Side-chain preferences of a minibinder against Rotaria D-aminoacyl-tRNA deacylase

A leucine with a glutamate for its neighbour marks a helical site on D-aminoacyl-tRNA deacylase from Rotaria, the target of a 92-residue minibinder. All structures and outcomes described here are model predictions, untested by experiment.

Target sequence: MSNIRVRCLLQQCTKATLRLQDESEVTINRGMIIFVAFLKHAQLDDVIKLAKEIATVKLCESDDGLKTIVDLPGDLLIIPQATLGGRLNVHRFQYHNNINRDTGLEFYDKLVSNLRELCSQNKDNVVHAGSYGIKQIYSCETNGPAIHIIEY

Starting binder sequence: GDRELLADLSREAEKALRYARRNPDNTRQMNFDYRYLRINLRYLKKRGVSPVKIRRYRRYFRQVRRVYRRALKKAGNSEALAALDADDDDDD

Modelled complex:
């Protein structure tokens, strides 16, 4: 797994809430929770590619089969999760391959902005995002485990 | 490198244009394609890729935008048209 640039985990949900340190809350309805980490060699075009892949992956369950979040409009909750960049070495996760903090913040903000733009036509597509570099309380309800990984 | 990225983006832009022409009522897909092409155009400009090198990509982008605008007018979608007009101010 050398040279991995992005690790992203997608989880389907019926509802999710993220509580920020300033006591505000963001809540989404049916949709996807997106956990993301950027690794050391990530470039800005990787961020654009990830946004497209999240918006076009067929993971949303419908009576007619799996659809994209754009075709079966739903919400996105984007959560920065640097621990996804961790590599287990013996008994400890190591994070030295994570992207530096300032570039990671830039890429995270761009991912959120790109997803908002790609989903902008449909008022039923709400995009919420957590704050980069801050521990935030998260909860969700699912209709069964539906976790997938985008990694490249 | 930049040459491979631009070749890939130009192929995607051409595909989006063909789709828009064949499917003049699918404004949802046209919006997605338009937005994706616009994101990449801004990225190429920010990266400093010369206007000469992006000319083909930009030409496809403008044609997709024109087809999309025409479809929005036919559908009577004034909100999306206003958003498109706002984007036009930002394209330079």
């Amino acid at each position: 797994m050398s040279n991995i640039r992005v690790r992203c985990l997608l989880q389907q949900c019926t509802k999710a809430t993220l509580r920020l340190q300033d006591e505000s809350e963001v809540t989404i309805n049916r949709g996807m929770i997106i956990f993301v980490a950027f690794l050391k060699h990530a470039q800005l075009d990787d961020v654009i590619k990830l946004a497209k892949e999240i918006a076009t992956v067929k993971l949303c369950e419908s009576d007619d089969g799996l659809k994209t979040i754009v075709d079966l409009p739903g919400d996105l909750l984007i959560i920065p999760q640097a621990t996804l960049g961790g590599r287990l070495n013996v008994h400890r996760f190591q994070y030295h391959n994570n992207i530096n903090r300032d570039t990671g913040l830039e890429f995270y903000d761009k991912l959120v902005s790109n997803l908002r733009e790609l989903c902008s036509q449909n008022k039923d597509n709400v995009v919420h995002a957590g704050s980069y570099g801050i521990k935030q309380i998260y909860s969700c309800e699912t209709n069964g485990p539906a976790i997938h990984i985008i990694e490249y | 490198g930049d040459r491979e990225l631009l070749a890939d983006l130009s192929r995607e832009a051409e595909k989006a244009l063909r789709y828009a022409r064949r499917n003049p009522d699918n404004t949802r897909q046209m919006n997605f394609d338009y937005r994706y092409l616009r994101i990449n155009l801004r990225y190429l400009k920010k990266r400093g890729v010369s206007p000469v090198k992006i000319r083909r990509y930009r030409r496809y982008f403008r044609q997709v935008r024109r087809v999309y605008r025409r479809a929005l007018k036919k559908a009577g979608n004034s909100e999306a048209l206003a958003a498109l007009d706002a984007d036009d101010d930002d394209d330079d």

That leucine, target L118, is initially contacted by F32, R35, Y36 and I39 of binder helix 2. Beside it, target E117 forms salt bridges with binder R38 and R42. A second target helix presents nonpolar L44 and I48 among charged D45, K49 and K52. Each round applies binder mutations to the running best, beginning with the starting design.

In round 1, D8Y+N40Q raises predicted binding. Binder D8, in helix 1, has no steady contact, whereas Y8 lies against target D45, I48 and K49. In helix 2, N40 only grazes target I48, while the longer Q40 packs against it and hydrogen bonds to target K110 and N114. The pose shifts, bringing binder L5 and L9 onto the target at the expense of some helix 2 contacts. Added reach and buried surface plausibly explain the gain, although the two mutations are not separated. Both are carried forward.

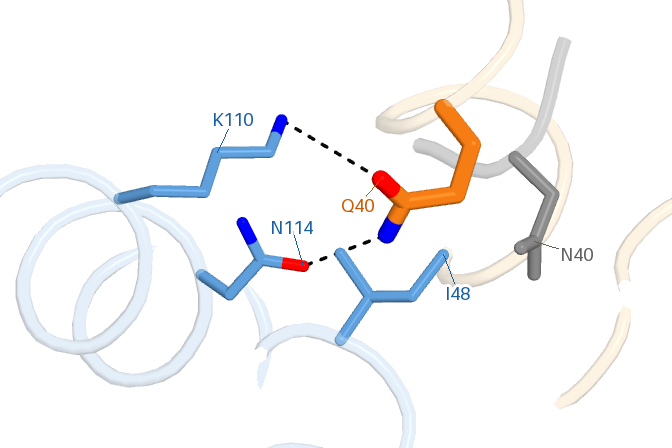
N40Q beside target I48, K110 and N114, with the old side chain in gray, the new one in orange and target residues in blue. Each close-up shows one of several predicted models, with close polar atoms joined by dashes; some don't hold up in repeat predictions, and the text doesn't count them.

With E4Y+L5K introduced in round 2, the predicted affinity falls. Binder E4 only brushes target D45, and Y4 finds no steady partner. L5 rests on target L44, D45 and I48, whereas K5 merely skims Q43 and D45. Replacing a leucine with a charged side chain at this largely nonpolar patch is the likelier cost.

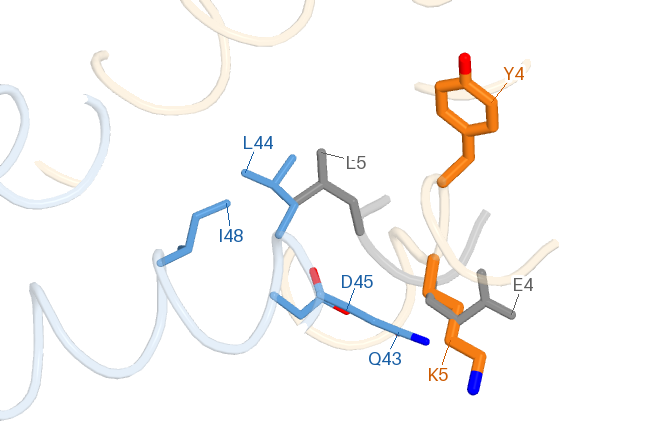
L5K and E4Y with target Q43, L44, D45 and I48.

Round 3, L9N+I39V, is a large predicted regression from the running best. Beforehand, binder L9 touches target I48, and I39 touches target E117 and L118. The variant cannot be placed reliably on the target, so its contacts are unknown. A polar asparagine and a shorter valine each offer less nonpolar surface, which may weaken the hold on both target helices.

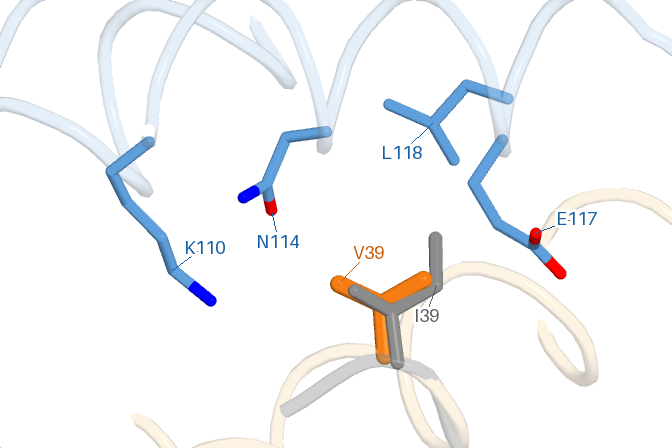
I39V with target K110, N114, E117 and L118.

In round 4, the computed binding call for Y8D+R35E is a large loss. The mutations remove the binder tyrosine lying on target D45, I48 and K49 and the arginine lying on target Q121. Again no dependable pose emerges. Both new side chains are acidic, and repulsion from target D45 and E117, respectively, is a possible cause.

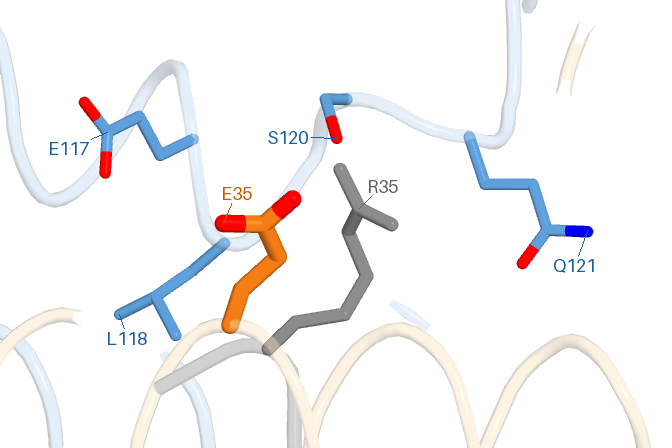
R35E with target E117, L118, S120 and Q121.

In round 5, E4R+Y36L sharply lowers predicted binding. Binder R4 makes no steady contact, giving up the marginal one between E4 and target D45. L36 still meets target K52 and L118 but lacks the hydrogen bond from Y36 to the target I48 backbone. The pose shifts, and binder Y8 leaves target D45 and I48 while L5 leaves L44. Leucine may fill the space between the target helices less well than a ring.

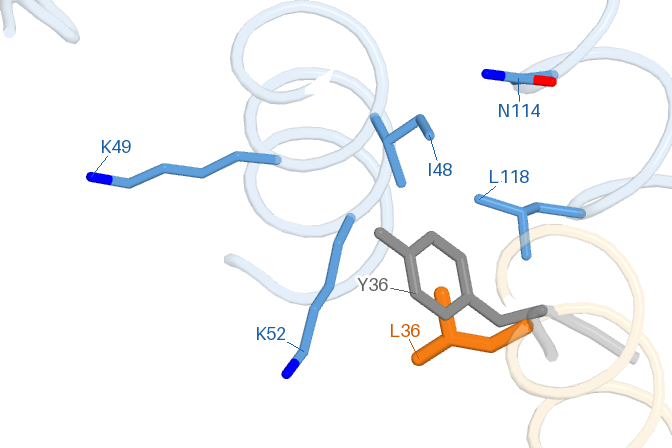
Y36L with target I48, K49, K52, N114 and L118.

With Y36F+A80L introduced in round 6, the predicted affinity rises. Binder F36 also gives up the backbone hydrogen bond, but it packs against target I48 as well as K52 and L118. In helix 4, A80 has no steady contact and L80 only grazes target Q121. Binder R35 gains contact with target L118, while L9 loses I48. Together with round 5, this suggests that the ring at position 36 matters more than its hydroxyl, though L80 may contribute. Both mutations join the running best.

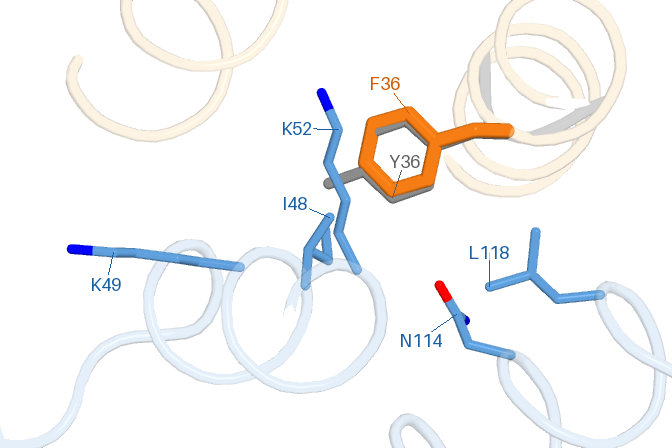
Y36F with target I48, K49, K52, N114 and L118.

Round 7, Y8D+Q40N, is a large modelled regression from the running best. This pair undoes round 1. Binder D8 loses the tyrosine's contacts with target I48 and K49 and sits close to the like-charged D45. N40 keeps the hydrogen bonds to target K110 and N114 but no longer packs on I48, and binder R35 and I39 come away from target L118. Since those hydrogen bonds survive, lost packing and acid repulsion are the more plausible explanations.

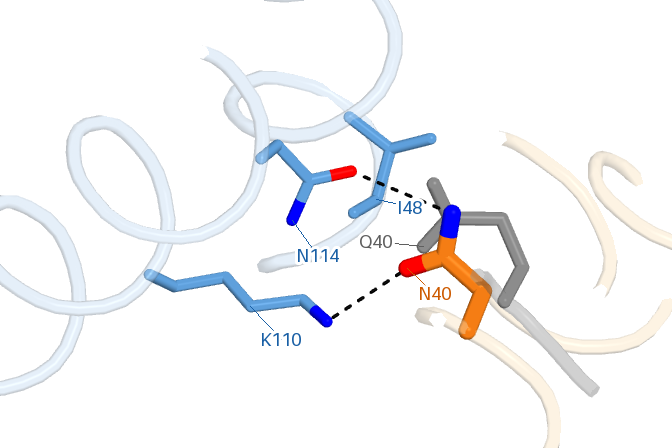
Q40N with target I48, K110 and N114.

In round 8, the computed binding call for D2F+E4R+L6I is a gain. Binder D2 has no steady contact, but F2 settles on target L44. R4 lies against target Q43 and forms a salt bridge with D45, despite the positive charge of target R5 nearby. Position 6 stays off the interface as either residue. Binder Q40 loses its hydrogen bond to target K110, and R47 its salt bridge to target E106. Covering L44 and pairing with D45 seem to outweigh these losses, although round 5 shows that R4 does not always engage. All three mutations are retained.

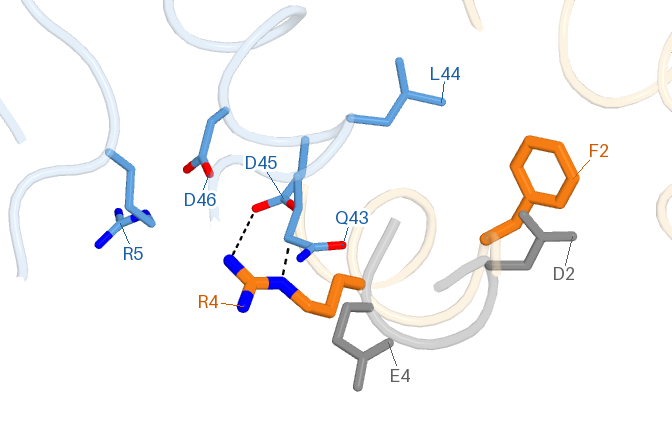
E4R and D2F with target R5, Q43, L44, D45 and D46.

In round 9, F36Y+I39Y lowers predicted binding. Binder Y36 keeps the contacts of F36 and restores the hydrogen bond to the target I48 backbone. Y39 hydrogen bonds to target S113 and lies along N114 and E117, but lacks the isoleucine's contact with L118. The extra hydrogen bonds apparently fail to compensate, perhaps because polar groups pay a price for leaving water.

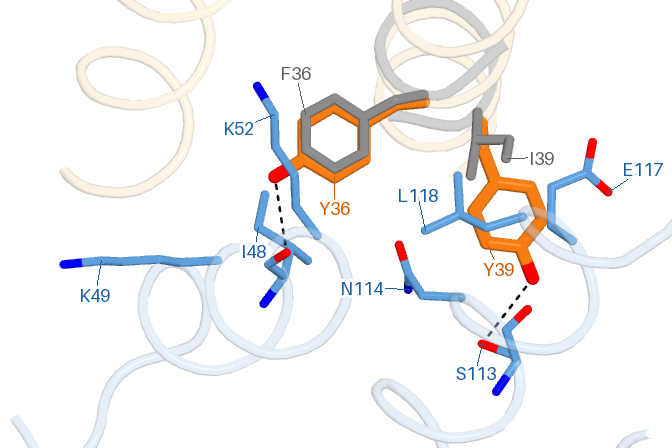
F36Y and I39Y with target I48, K49, K52, S113, N114, E117 and L118.

With L5Y+R35K+I39F introduced in round 10, the predicted affinity drops. Binder Y5 meets the same target residues as L5. R35 hydrogen bonds to the backbone of target E117 and L118 and rests on L118 and Q121, whereas K35 only skims this region. F39, like Y39, exchanges target L118 for S113 and N114, and binder N31 loses its hydrogen bond to target Q121. Lysine preserves the charge, so the multiple hydrogen bond donors of arginine may be what is missed, along with packing on L118.

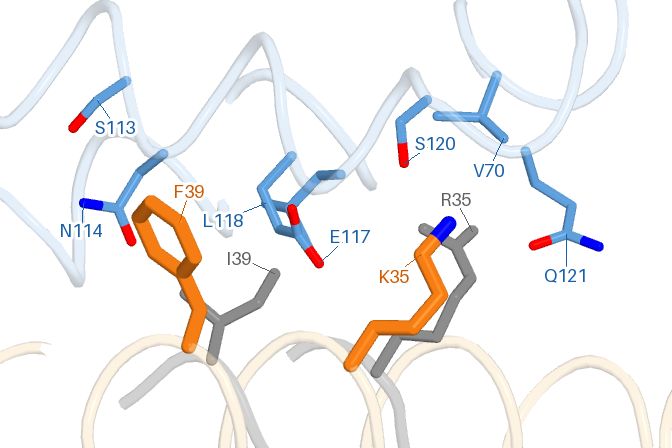
R35K and I39F with target N114, E117, L118, S120 and Q121.

Round 11, F32Y+Q40E, is a large predicted regression from the running best. Binder F32 contacts target K52, A55, T56 and L118, and Y32 keeps all but A55. E40 retains the glutamine's contacts with target I48 and N114 and adds a salt bridge to K110. Elsewhere, binder Y8 loses target I48 and K49, and F36 loses L118. The local changes look too modest for the outcome, but accommodating a hydroxyl and a charge may disturb the neighbouring rings.

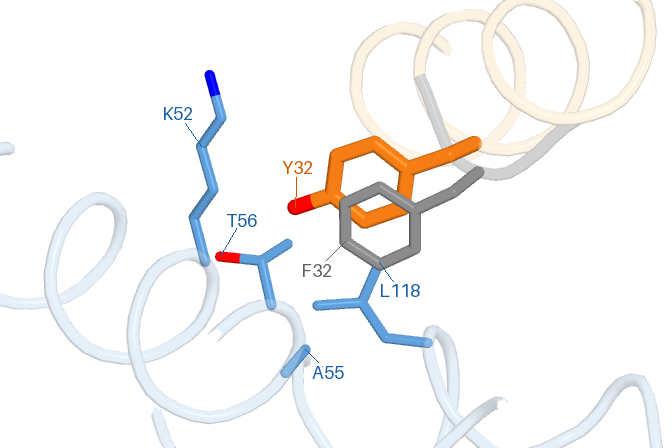
F32Y with target K52, A55, T56 and L118.

In round 12, the computed binding call for Y8M+I39N is a large loss. Binder M8 still reaches target D45 and I48 but not K49, and N39 keeps target E117 but not L118. A flexible chain replaces a broad ring and an amide replaces a hydrocarbon, so poorer packing on both target helices is a reasonable reading.

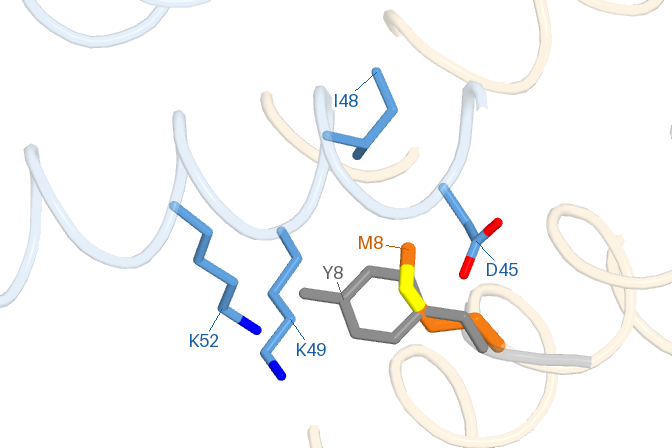
Y8M with target D45, I48, K49 and K52.

In round 13, F32M+L80I lowers predicted binding. Binder M32 keeps target A55 and T56 and reaches V70, but surrenders K52 and L118. I80 loses the faint contact of L80 with target Q121, and binder Y8 slips off target I48. A new salt bridge from binder D33 to target K52 does not rescue the variant. Methionine probably spans the two target helices less well than phenylalanine.

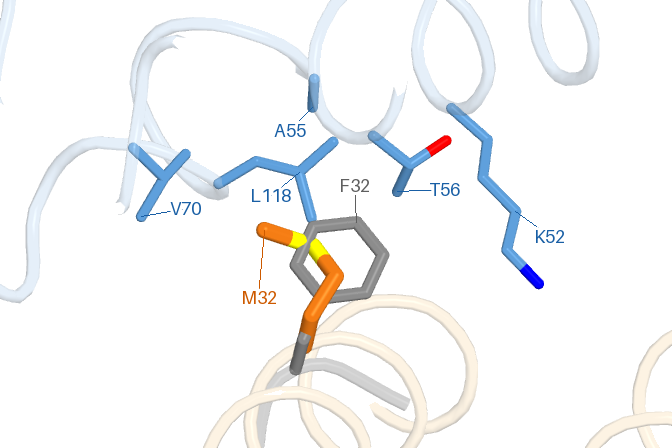
F32M with target K52, A55, T56, V70 and L118.

With F32G+I39L introduced in round 14, the predicted affinity falls steeply. Binder G32 keeps none of the phenylalanine's contacts, while L39 preserves target E117 and L118 and adds N114. The pose shifts, separating binder Y8 from target D45 and N31 from target Q121. Glycine leaves a gap and tends to destabilize helices, making it the stronger suspect.

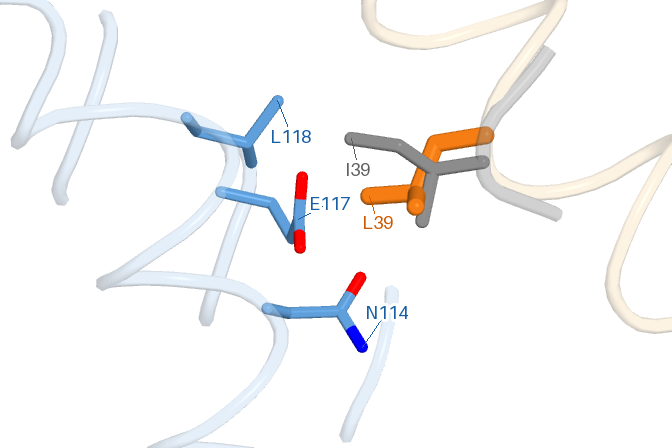
I39L with target N114, E117 and L118.

Round 15, I39H+Q40S, is a modelled regression from the running best. Binder H39 hydrogen bonds to target S113 and lies on N114 and E117, but loses L118. S40 hardly reaches target I48 and N114, both of which Q40 engages. Salt bridges gained by binder R38 and R47 seem a poor exchange for these contacts.

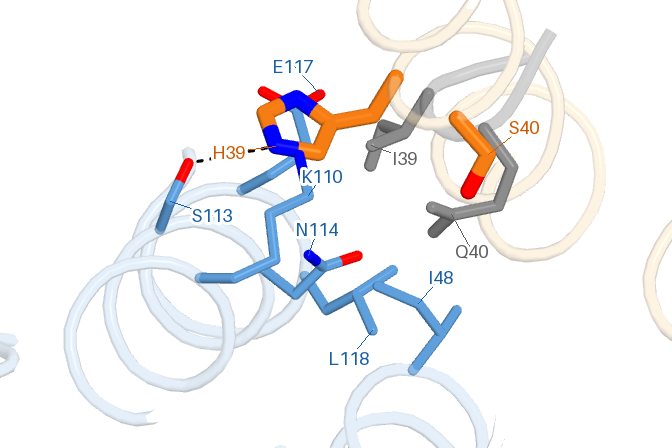
I39H and Q40S with target I48, K110, S113, N114, E117 and L118.

The best design overall comes from round 8 and carries D2F+E4R+L6I+D8Y+Y36F+N40Q+A80L. It is predicted to bind far better than the starting design, with a confidently modelled interface.

Final binder sequence: GFRRLIAYLSREAEKALRYARRNPDNTRQMNFDYRFLRIQLRYLKKRGVSPVKIRRYRRYFRQVRRVYRRALKKAGNSELLAALDADDDDDD

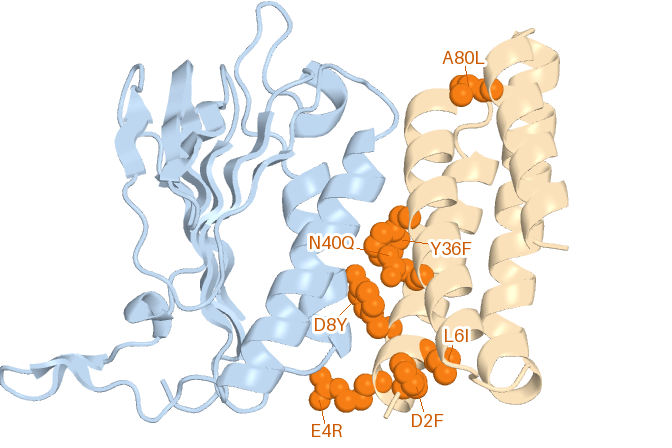
The whole final complex, with the target in pale blue, the binder in pale orange and side chains that differ from the start as orange spheres.

The predictions favor a binder that covers the nonpolar surface of both target helices, though no mutation was tried alone and individual preferences remain inferences. In binder helix 2, they favor phenylalanines at 32 and 36 against target K52 and L118, and isoleucine at 39 against E117 and L118. At the edges, they favor arginine at 35 to bond with the target backbone and a long, neutral glutamine at 40 to span target I48 and N114. In helix 1, they favor phenylalanine at 2 and leucine at 5 over target L44, arginine at 4 opposite D45, and tyrosine at 8 across I48 and K49. They disfavor acids at 8, 35 and 40, lysine at 5 or 35, smaller side chains in place of the rings at 8, 32 and 36, and added hydrogen bonds or salt bridges that come at the cost of packing on target I48 or L118.